Student: The target is an archaeal peptidyl-prolyl cis-trans isomerase C.

Target sequence: MVKSVNAAHILVNKEDDAKKIMDRLEKGEDFEALAKRFSKCPSGKKGGNLGWFGKGDMVREFDEACFNGKKGDVIGPVKTEFGYHVILIKDQK

Starting antibody Fv: VH: QITLKESGPTLVKPTQTLTLTCTFSGFSLTSARIEISWIRQPPGKALEWLASIDGEDIKENNPSLKSRLTVTKDTSKNQVVLTMTNMDPVDTATYYCARTVDRGGDQLASDIWGQGTLVTVSS VL: DIQMTQSPSSLSTSVGDRVTITCRASQDISSFLAWYQQKPGKAPKLLIYAANKLQSGVASRFSGSGSGTDFTFTISSLQPEDVATYFCQQELSTPRTFGQGTKLEIK

Modelled complex:
């Protein structure tokens, strides 16, 4: 039923680093700030912001995690061929 | 069908400001996943990335030119505008706009390009 | 700035031959690399993104490989319509730099 998700993400090379980022988020650190500091992806300079996307727009593992999530969720680590993602679901419709 | 087209002057004099408009159709520039990028190519030379703007108004400029470049958009008109100040004969090039799309996991690619417009800078 | 160095700068070979073009980044760009084809007087056309993923509608004779700093673009069997200049581009960081290009011709 969810047709579109608005998400941000942080990509790191090691699972343990993704877990540490998850812990820091749980302790109240800002997602955008962590993305700018640690993400290995081009979107890091945008606070990890990906904007709105539809089902099938992202690589399979990322797409599945996002469309099975709910607004406000921090999901991770999610393994893809690019490394380990920490994902924030900002909105859905 | 997705299209992009560059428009603006084809001849400018040294020191003048160049304004180019990219008019696009077949998609909306409303998501951070989608950017309009400006790229130029001097005759017979390599492509040079100039600037980009995404659907959430996040902008990037080539650092070697950043004081000269301004990029803005008007989403209601499906237009992106590049302004480049203090033009010099070395800036003579074909100027392209392109759609740059995140294909998942930040796999950026410029998948649709305009046909380009040659801008000549001479006295 | 991340420099992208292509090799060779030009190449002349025969229809049916395997063509290999390399691109080297001055620092680690992971897989954030694209390959473009540009024919004279035309805009570039995307062939490969994310180092090894074929763009929709592009012939399967085109492929890419590599990660980190060393990347390879291959045409498995050269066709007459493949005469063009080929560019790599890194998409990891600003400025999103291009290689200088490889001009491909048929003998």
């Amino acid at each position: 039923m969810v047709k579109s998700v608005n998400a941000a993400h942080i990509l790191v090379n090691k699972e343990d680093d993704a877990k540490k980022i998850m812990d820091r988020l749980e302790k109240g650190e800002d997602f955008e700030a962590l993305a700018k500091r640690f993400s290995k992806c081009p979107s890091g300079k945008k606070g990890g912001n990906l904007g709105w996307f539809g089902k099938g727009d992202m690589v399979r593992e990322f797409d599945e995690a996002c469309f099975n999530g709910k607004k406000g969720d921090v999901i991770g680590p999610v393994k893809t061929e690019f490394g380990y993602h920490v994902i924030l679901i900002k909105d859905q419709k | 069908q997705i299209t992009l087209k560059e428009s603006g002057p084809t001849l400018v004099k040294p020191t003048q400001t160049l304004t180019l408009t990219c008019t696009f159709s077949g998609f909306s520039l409303t998501s951070a996943r989608i950017e309009i990028s400006w790229i130029r190519q001097p005759p017979g030379k390599a492509l040079e990335w100039l600037a980009s703007i995404d659907g959430e108004d996040i902008k990037e400029n080539n650092p070697s030119l950043k004081s000269r470049l301004t990029v803005t958009k008007d989403t209601s008109k499906n237009q992106v505008v590049l302004t480049m100040t203090n033009m010099d004969p070395v800036d003579t090039a074909t100027y392209y706009c392109a759609r740059t799309v995140d294909r998942g996991g930040d796999q950026l690619a410029s998948d649709i390009w305009g046909q380009g417009t040659l801008v000549t800078v001479s006295s | 700035d991340i420099q992208m160095t292509q090799s060779p700068s030009s190449l002349s070979t025969s229809v049916g031959d395997r063509v290999t073009i390399t691109c080297r980044a001055s620092q680690d760009i992971s897989s954030f690399l694209a390959w473009y084809q540009q024919k004279p007087g035309k805009a570039p056309k995307l062939l490969i993104y994310a180092a090894n993923k074929l763009q929709s509608g592009v012939a399967s004779r085109f492929s890419g490989s590599g990660s980190g700093t060393d990347f390879t673009f291959t045409i498995s069997s050269l066709q007459p319509e493949d005469v063009a200049t080929y560019f790599c581009q890194q998409e990891l960081s600003t400025p999103r730099t291009f290689g200088q290009g490889t001009k491909l011709e048929i003998k």

Tutor: Every structure and binding effect discussed here is predicted, not measured.

Student: Numbering each chain sequentially, would VH G105Y help or hurt the predicted interaction?

Tutor: It helps, and is carried forward. Gly105 in CDR-H3 only grazes the target's Cys41 and Met58. Tyrosine packs against target His9, Leu50, Met58, Val59, Phe62, Thr80, Phe82 and His85, probably filling a largely hydrophobic pocket that glycine leaves empty. Meanwhile, VH Arg33 trades its salt bridge with target Asp57 for added contact with Leu50.

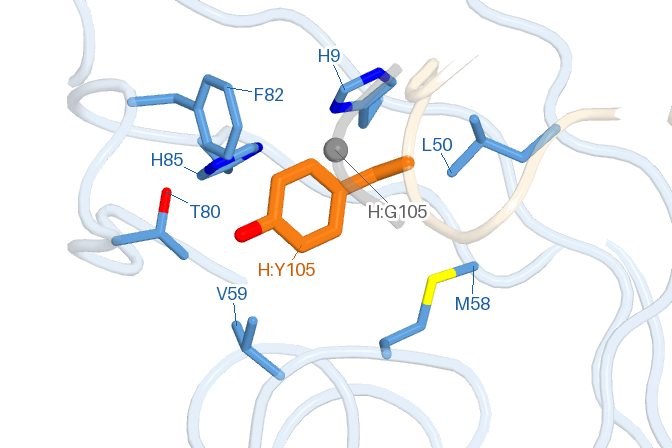
VH G105Y, with the old residue gray, the new orange, and target residues including Leu50, Met58 and Phe82 blue. Each close-up shows one of several predicted models, with close polar atoms joined by dashes; the description keeps to bonds found in a majority of the models.

Student: Is VH E60W + VL A50F predicted to be stronger, weaker or unchanged?

Tutor: Much weaker. VH Glu60 in CDR-H2 forms a salt bridge with target Lys45, and VL Ala50 in CDR-L2 brushes target Phe82. The variant cannot be placed reliably, so its contacts are unknown. Lost charge pairing or crowding by either aromatic ring could be responsible.

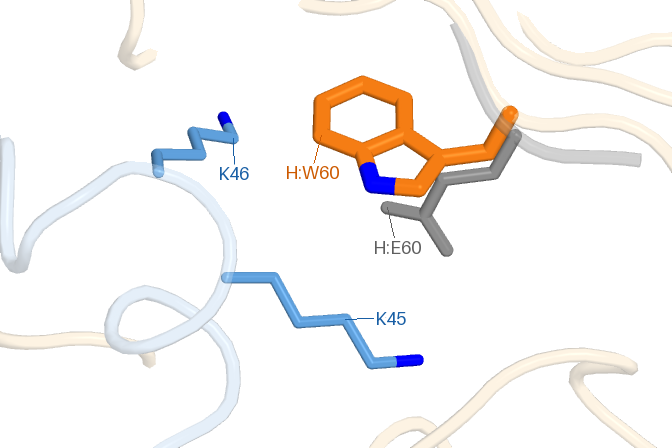
VH E60W beside target Lys45 and Lys46.

Student: What does VH L108G do to predicted affinity?

Tutor: It lowers it. Leu108 in CDR-H3 rests against target Pro42, whereas glycine holds no steady contact. The binder shifts, gaining some CDR-H1 contacts while VH Tyr105 loses target Leu50 and Met58. Leucine's nonpolar bulk may brace the loop.

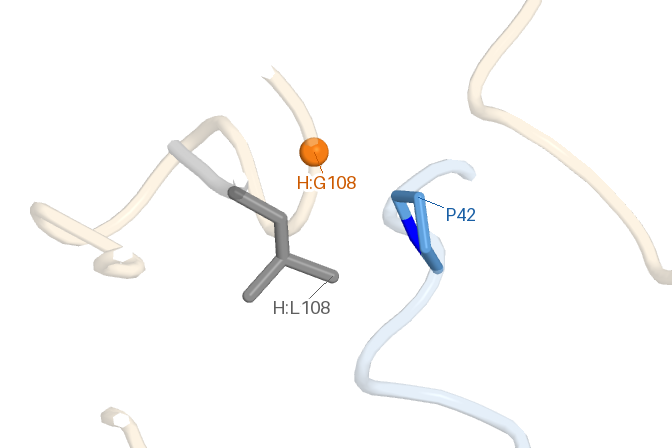
VH L108G beside target Pro42.

Student: Would VL S31L help or hurt?

Tutor: It is predicted to help, and joins VH G105Y in the best design so far. Ser31 in CDR-L1 touches target Phe82; leucine keeps that contact and reaches Glu81 too. A larger nonpolar side chain plausibly covers the ring and the glutamate's carbon stem better.

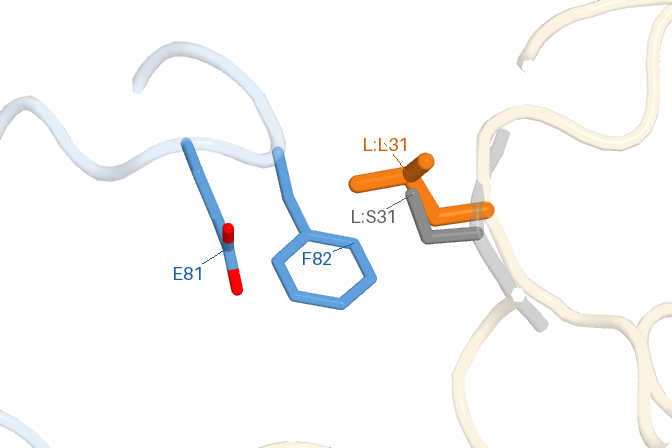
VL S31L with target Glu81 and Phe82.

Student: Where does VH G104F fall: stronger, weaker or no change?

Tutor: A far weaker predicted binder. Gly104 in CDR-H3 lightly touches target Leu50, Asp57 and Met58. Phenylalanine presses against the latter two, but VH Arg33 loses its hydrogen bond to Leu50's backbone and its contact with target Phe53, and VH Tyr105 also loses Leu50. The ring seems to displace its neighbours.

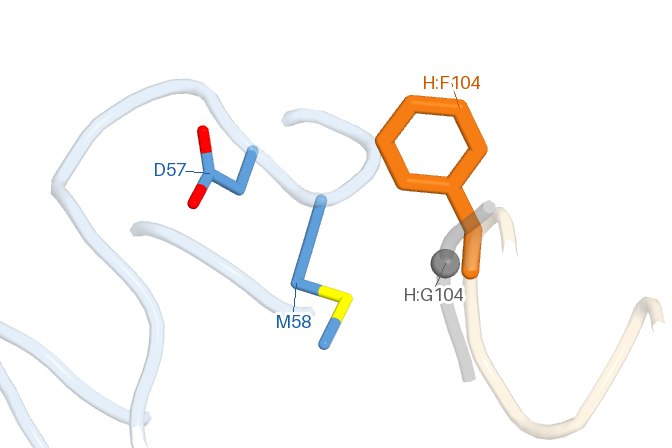
VH G104F with target Asp57 and Met58.

Student: How does VH Y105V affect affinity?

Tutor: Predicted affinity holds steady, so tyrosine stays. Valine contacts target His9, Met58 and Phe62, a smaller patch than tyrosine covers, and VH Arg33 loses its hydrogen bond to target Leu50. A compact hydrophobic group apparently serves this pocket about as well as a ring.

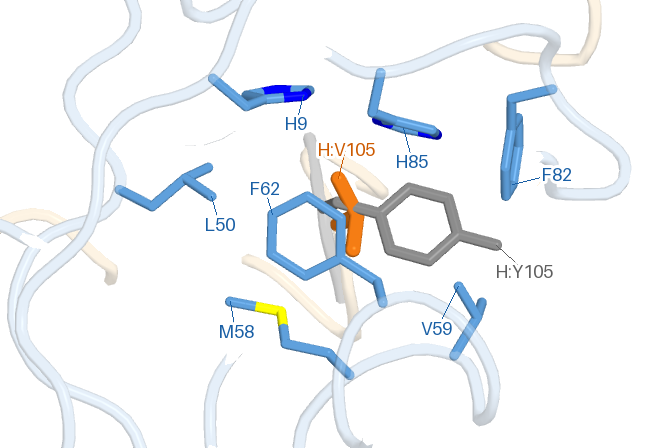
VH Y105V among target residues including His9, Met58 and Phe62.

Student: Would VH A32V + Y105V help or hurt?

Tutor: It helps greatly in the prediction, and both substitutions are kept. Ala32 in CDR-H1 only skims target Lys46, Asn49 and Gly51, while Val32 packs against Lys46, Asn49 and Leu50. VH Val105 again sits against target His9, Met58 and Phe62. Since Y105V alone changes little, the gain probably comes from Val32's snugger fit, at least alongside Val105.

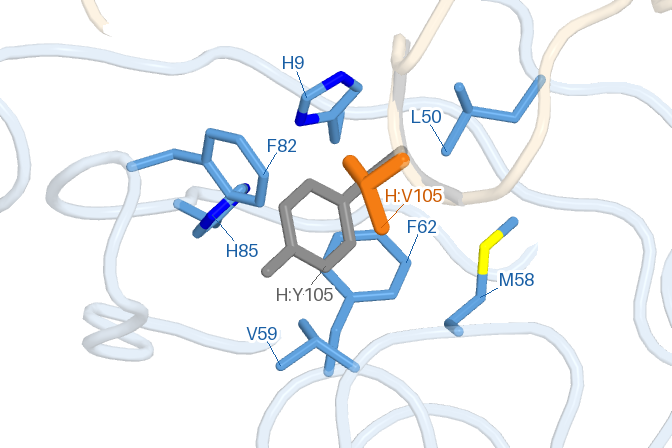
VH Y105V in the paired variant, with target residues including His9, Met58 and Phe62.

Student: Is VH R33D stronger, weaker or the same?

Tutor: Far weaker, as modelled. Arg33 in CDR-H1 lies against target Leu50 and hydrogen-bonds to its backbone. Aspartate hardly reaches it, and VH Glu56 loses its hydrogen bond to target Asn49. The site likely needs arginine's length and hydrogen-bond donors, which a short acid lacks.

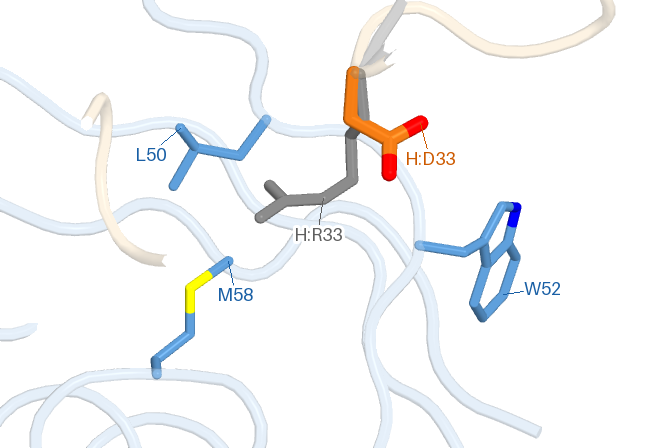
VH R33D with target Leu50, Trp52 and Met58.

Student: What does VL E91T do to computed affinity?

Tutor: Nothing meaningful, and it is not kept. Either residue at this CDR-L3 position only grazes target Pro42, which may explain the tolerance. Neighbouring VL Leu92 loses its contact with Pro42 at no evident cost.

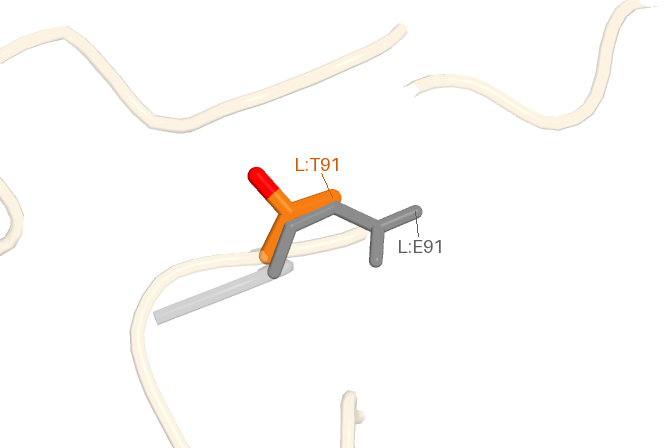
VL E91T, with no target residue near enough to draw.

Student: Would VH I58Q + E60D help or hurt the modelled interaction?

Tutor: Neither, really, so both are left behind. In CDR-H2, Gln58 lies against target Lys46 as isoleucine does. Asp60 keeps glutamate's contact with target Lys45 and makes a salt bridge that the best design so far lacks. Competition from water may limit its value, or the substitutions may offset each other.

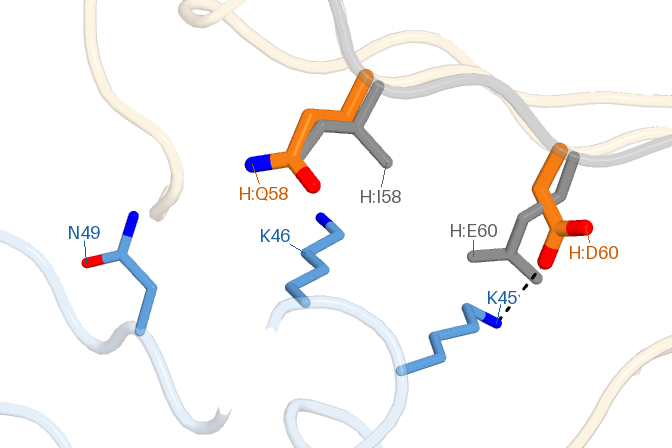
VH I58Q + E60D with target Lys45, Lys46 and Asn49.

Student: How would you sort VH Q107W: stronger, weaker or unchanged?

Tutor: Weaker, by prediction. Gln107 in CDR-H3 leans on target Phe82. Tryptophan retains that and adds target Val59, but the hydrogen bond between VH Glu56 and target Asn49 disappears. The bulk may disturb the fit elsewhere, though the contacts do not settle the cause.

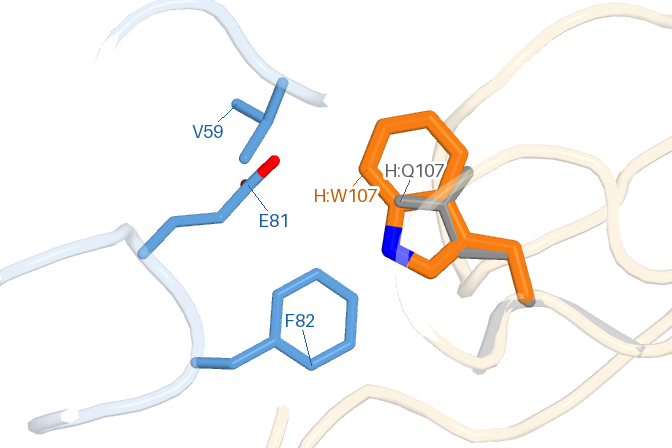
VH Q107W with target Val59, Glu81 and Phe82.

Student: What happens to affinity with VH D54E + D102S?

Tutor: It is expected to fall. Glu54 in CDR-H2 preserves aspartate's salt bridge with target Lys46, while Ser102 in CDR-H3 gives up a faint contact with target Leu50. CDR-H3 gains contacts elsewhere, but VH Val32, Glu56 and Glu60 lose theirs with target Lys46, Asn49 and Lys45, respectively. Those losses may outweigh the gains; neither substitution can be blamed alone.

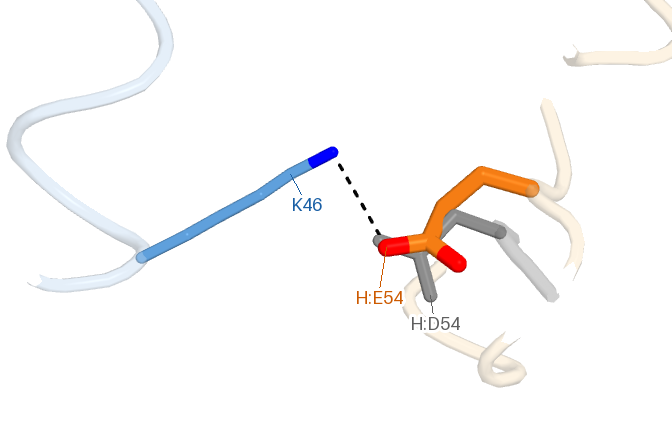
VH D54E beside target Lys46.

Student: Would VH V105D + VL L92I help or hurt?

Tutor: It hurts predicted binding badly. VH Asp105 keeps target Phe62 but loses valine's contacts with His9 and Met58. In CDR-L3, VL Ile92 touches target Lys40 instead of Cys41 and Pro42. Hydrogen bonds to target Leu50 and Asn49 also vanish. Putting a charge in a hydrophobic pocket is a likely cost, although the VL substitution may contribute.

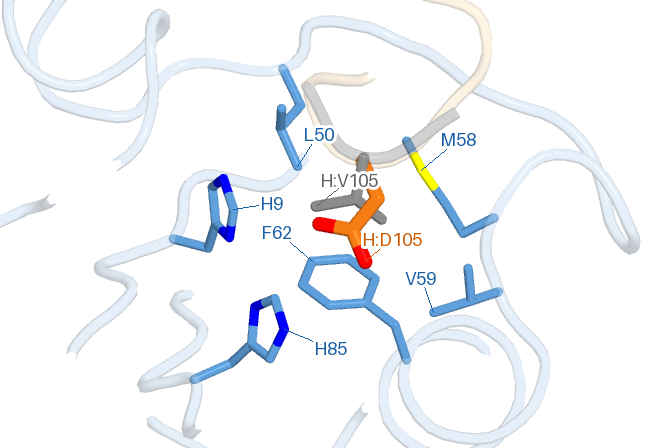
VH V105D among target residues including His9, Met58 and Phe62.

Student: Does VH Q107M count as stronger, weaker or no change?

Tutor: No predicted change, so glutamine stays. Both side chains rest on target Phe82. Given the tryptophan result, a slender, flexible shape may matter more here than polarity.

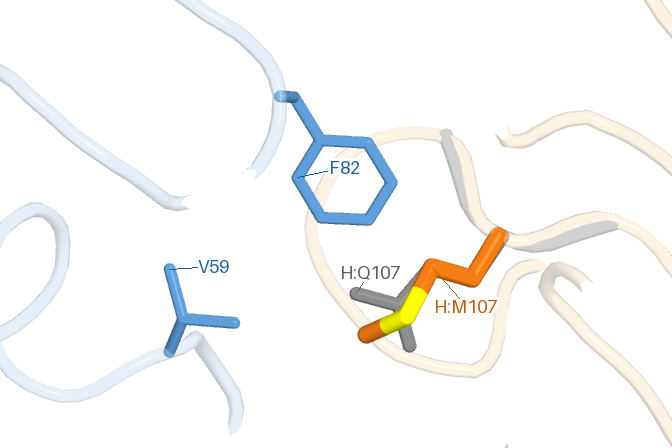
VH Q107M with target Val59 and Phe82.

Student: What does VH D102Y + D106W do to affinity?

Tutor: Predicted affinity drops sharply. In CDR-H3, Tyr102 exchanges a glancing contact with target Leu50 for packing against Ser43 and Lys46. VH Asp106 nestles against target Cys41, Pro42 and Ser43, hydrogen-bonding to His9 and to Ser43's side chain and backbone. Tryptophan touches target Cys41, Val59, Phe82 and His85 but makes none of those bonds. Losing that polar network is a plausible cause, though the substitutions are not tested separately.

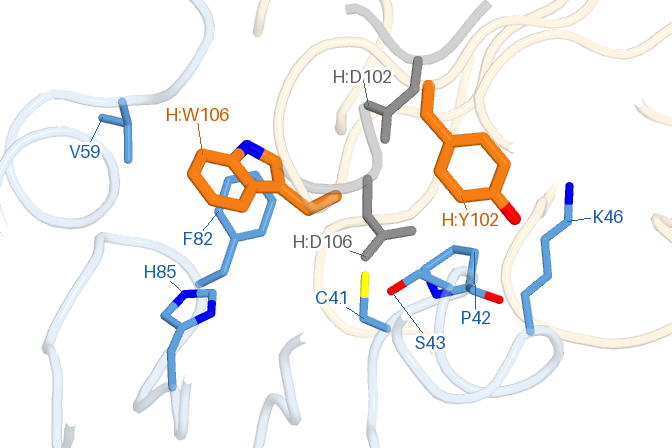
VH D102Y + D106W with target residues including Cys41, Ser43, Lys46 and Phe82.

Student: Which design is best overall?

Tutor: The one carrying VH A32V + G105V and VL S31L. It is predicted to bind far better than the start, with a confidently modelled interface.

Its sequence: VH: QITLKESGPTLVKPTQTLTLTCTFSGFSLTSVRIEISWIRQPPGKALEWLASIDGEDIKENNPSLKSRLTVTKDTSKNQVVLTMTNMDPVDTATYYCARTVDRGVDQLASDIWGQGTLVTVSS VL: DIQMTQSPSSLSTSVGDRVTITCRASQDISLFLAWYQQKPGKAPKLLIYAANKLQSGVASRFSGSGSGTDFTFTISSLQPEDVATYFCQQELSTPRTFGQGTKLEIK

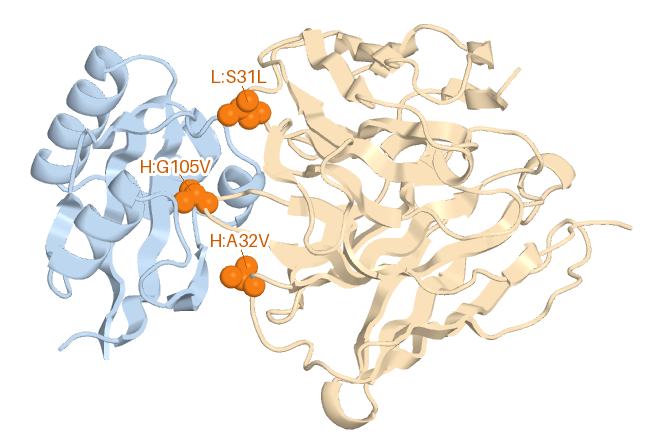
The final complex, with the target pale blue, the binder pale orange, and side chains that differ from the start as orange spheres.

Student: What does this target want from a binder?

Tutor: The predictions favor hydrophobic side chains that fit: valine or tyrosine at VH 105 against target Met58 and Phe62, valine at VH 32 beside target Asn49 and Leu50, and leucine at VL 31 on target Phe82. VH Leu108, VL Phe32 and VL Leu92 cover target Pro42.

They also favor keeping the polar contacts, especially VH Arg33 with target Leu50's backbone and probably VH Asp106 with target His9 and Ser43. In the best model, VH Glu35 and Asp54 pair with target Lys46, VH Glu56 with target Asn49, and VL Lys53 with target Glu81, though no variant isolates their worth.

The predictions argue against large rings at VH 104 and 107, glycine at VH 108 and aspartate at VH 33. Paired substitutions also cast doubt on aspartate at VH 105 and on aromatics at VH 60, 102 and 106 and VL 50. Added bulk seems to pay where there is room for it and the surrounding hydrogen bonds survive.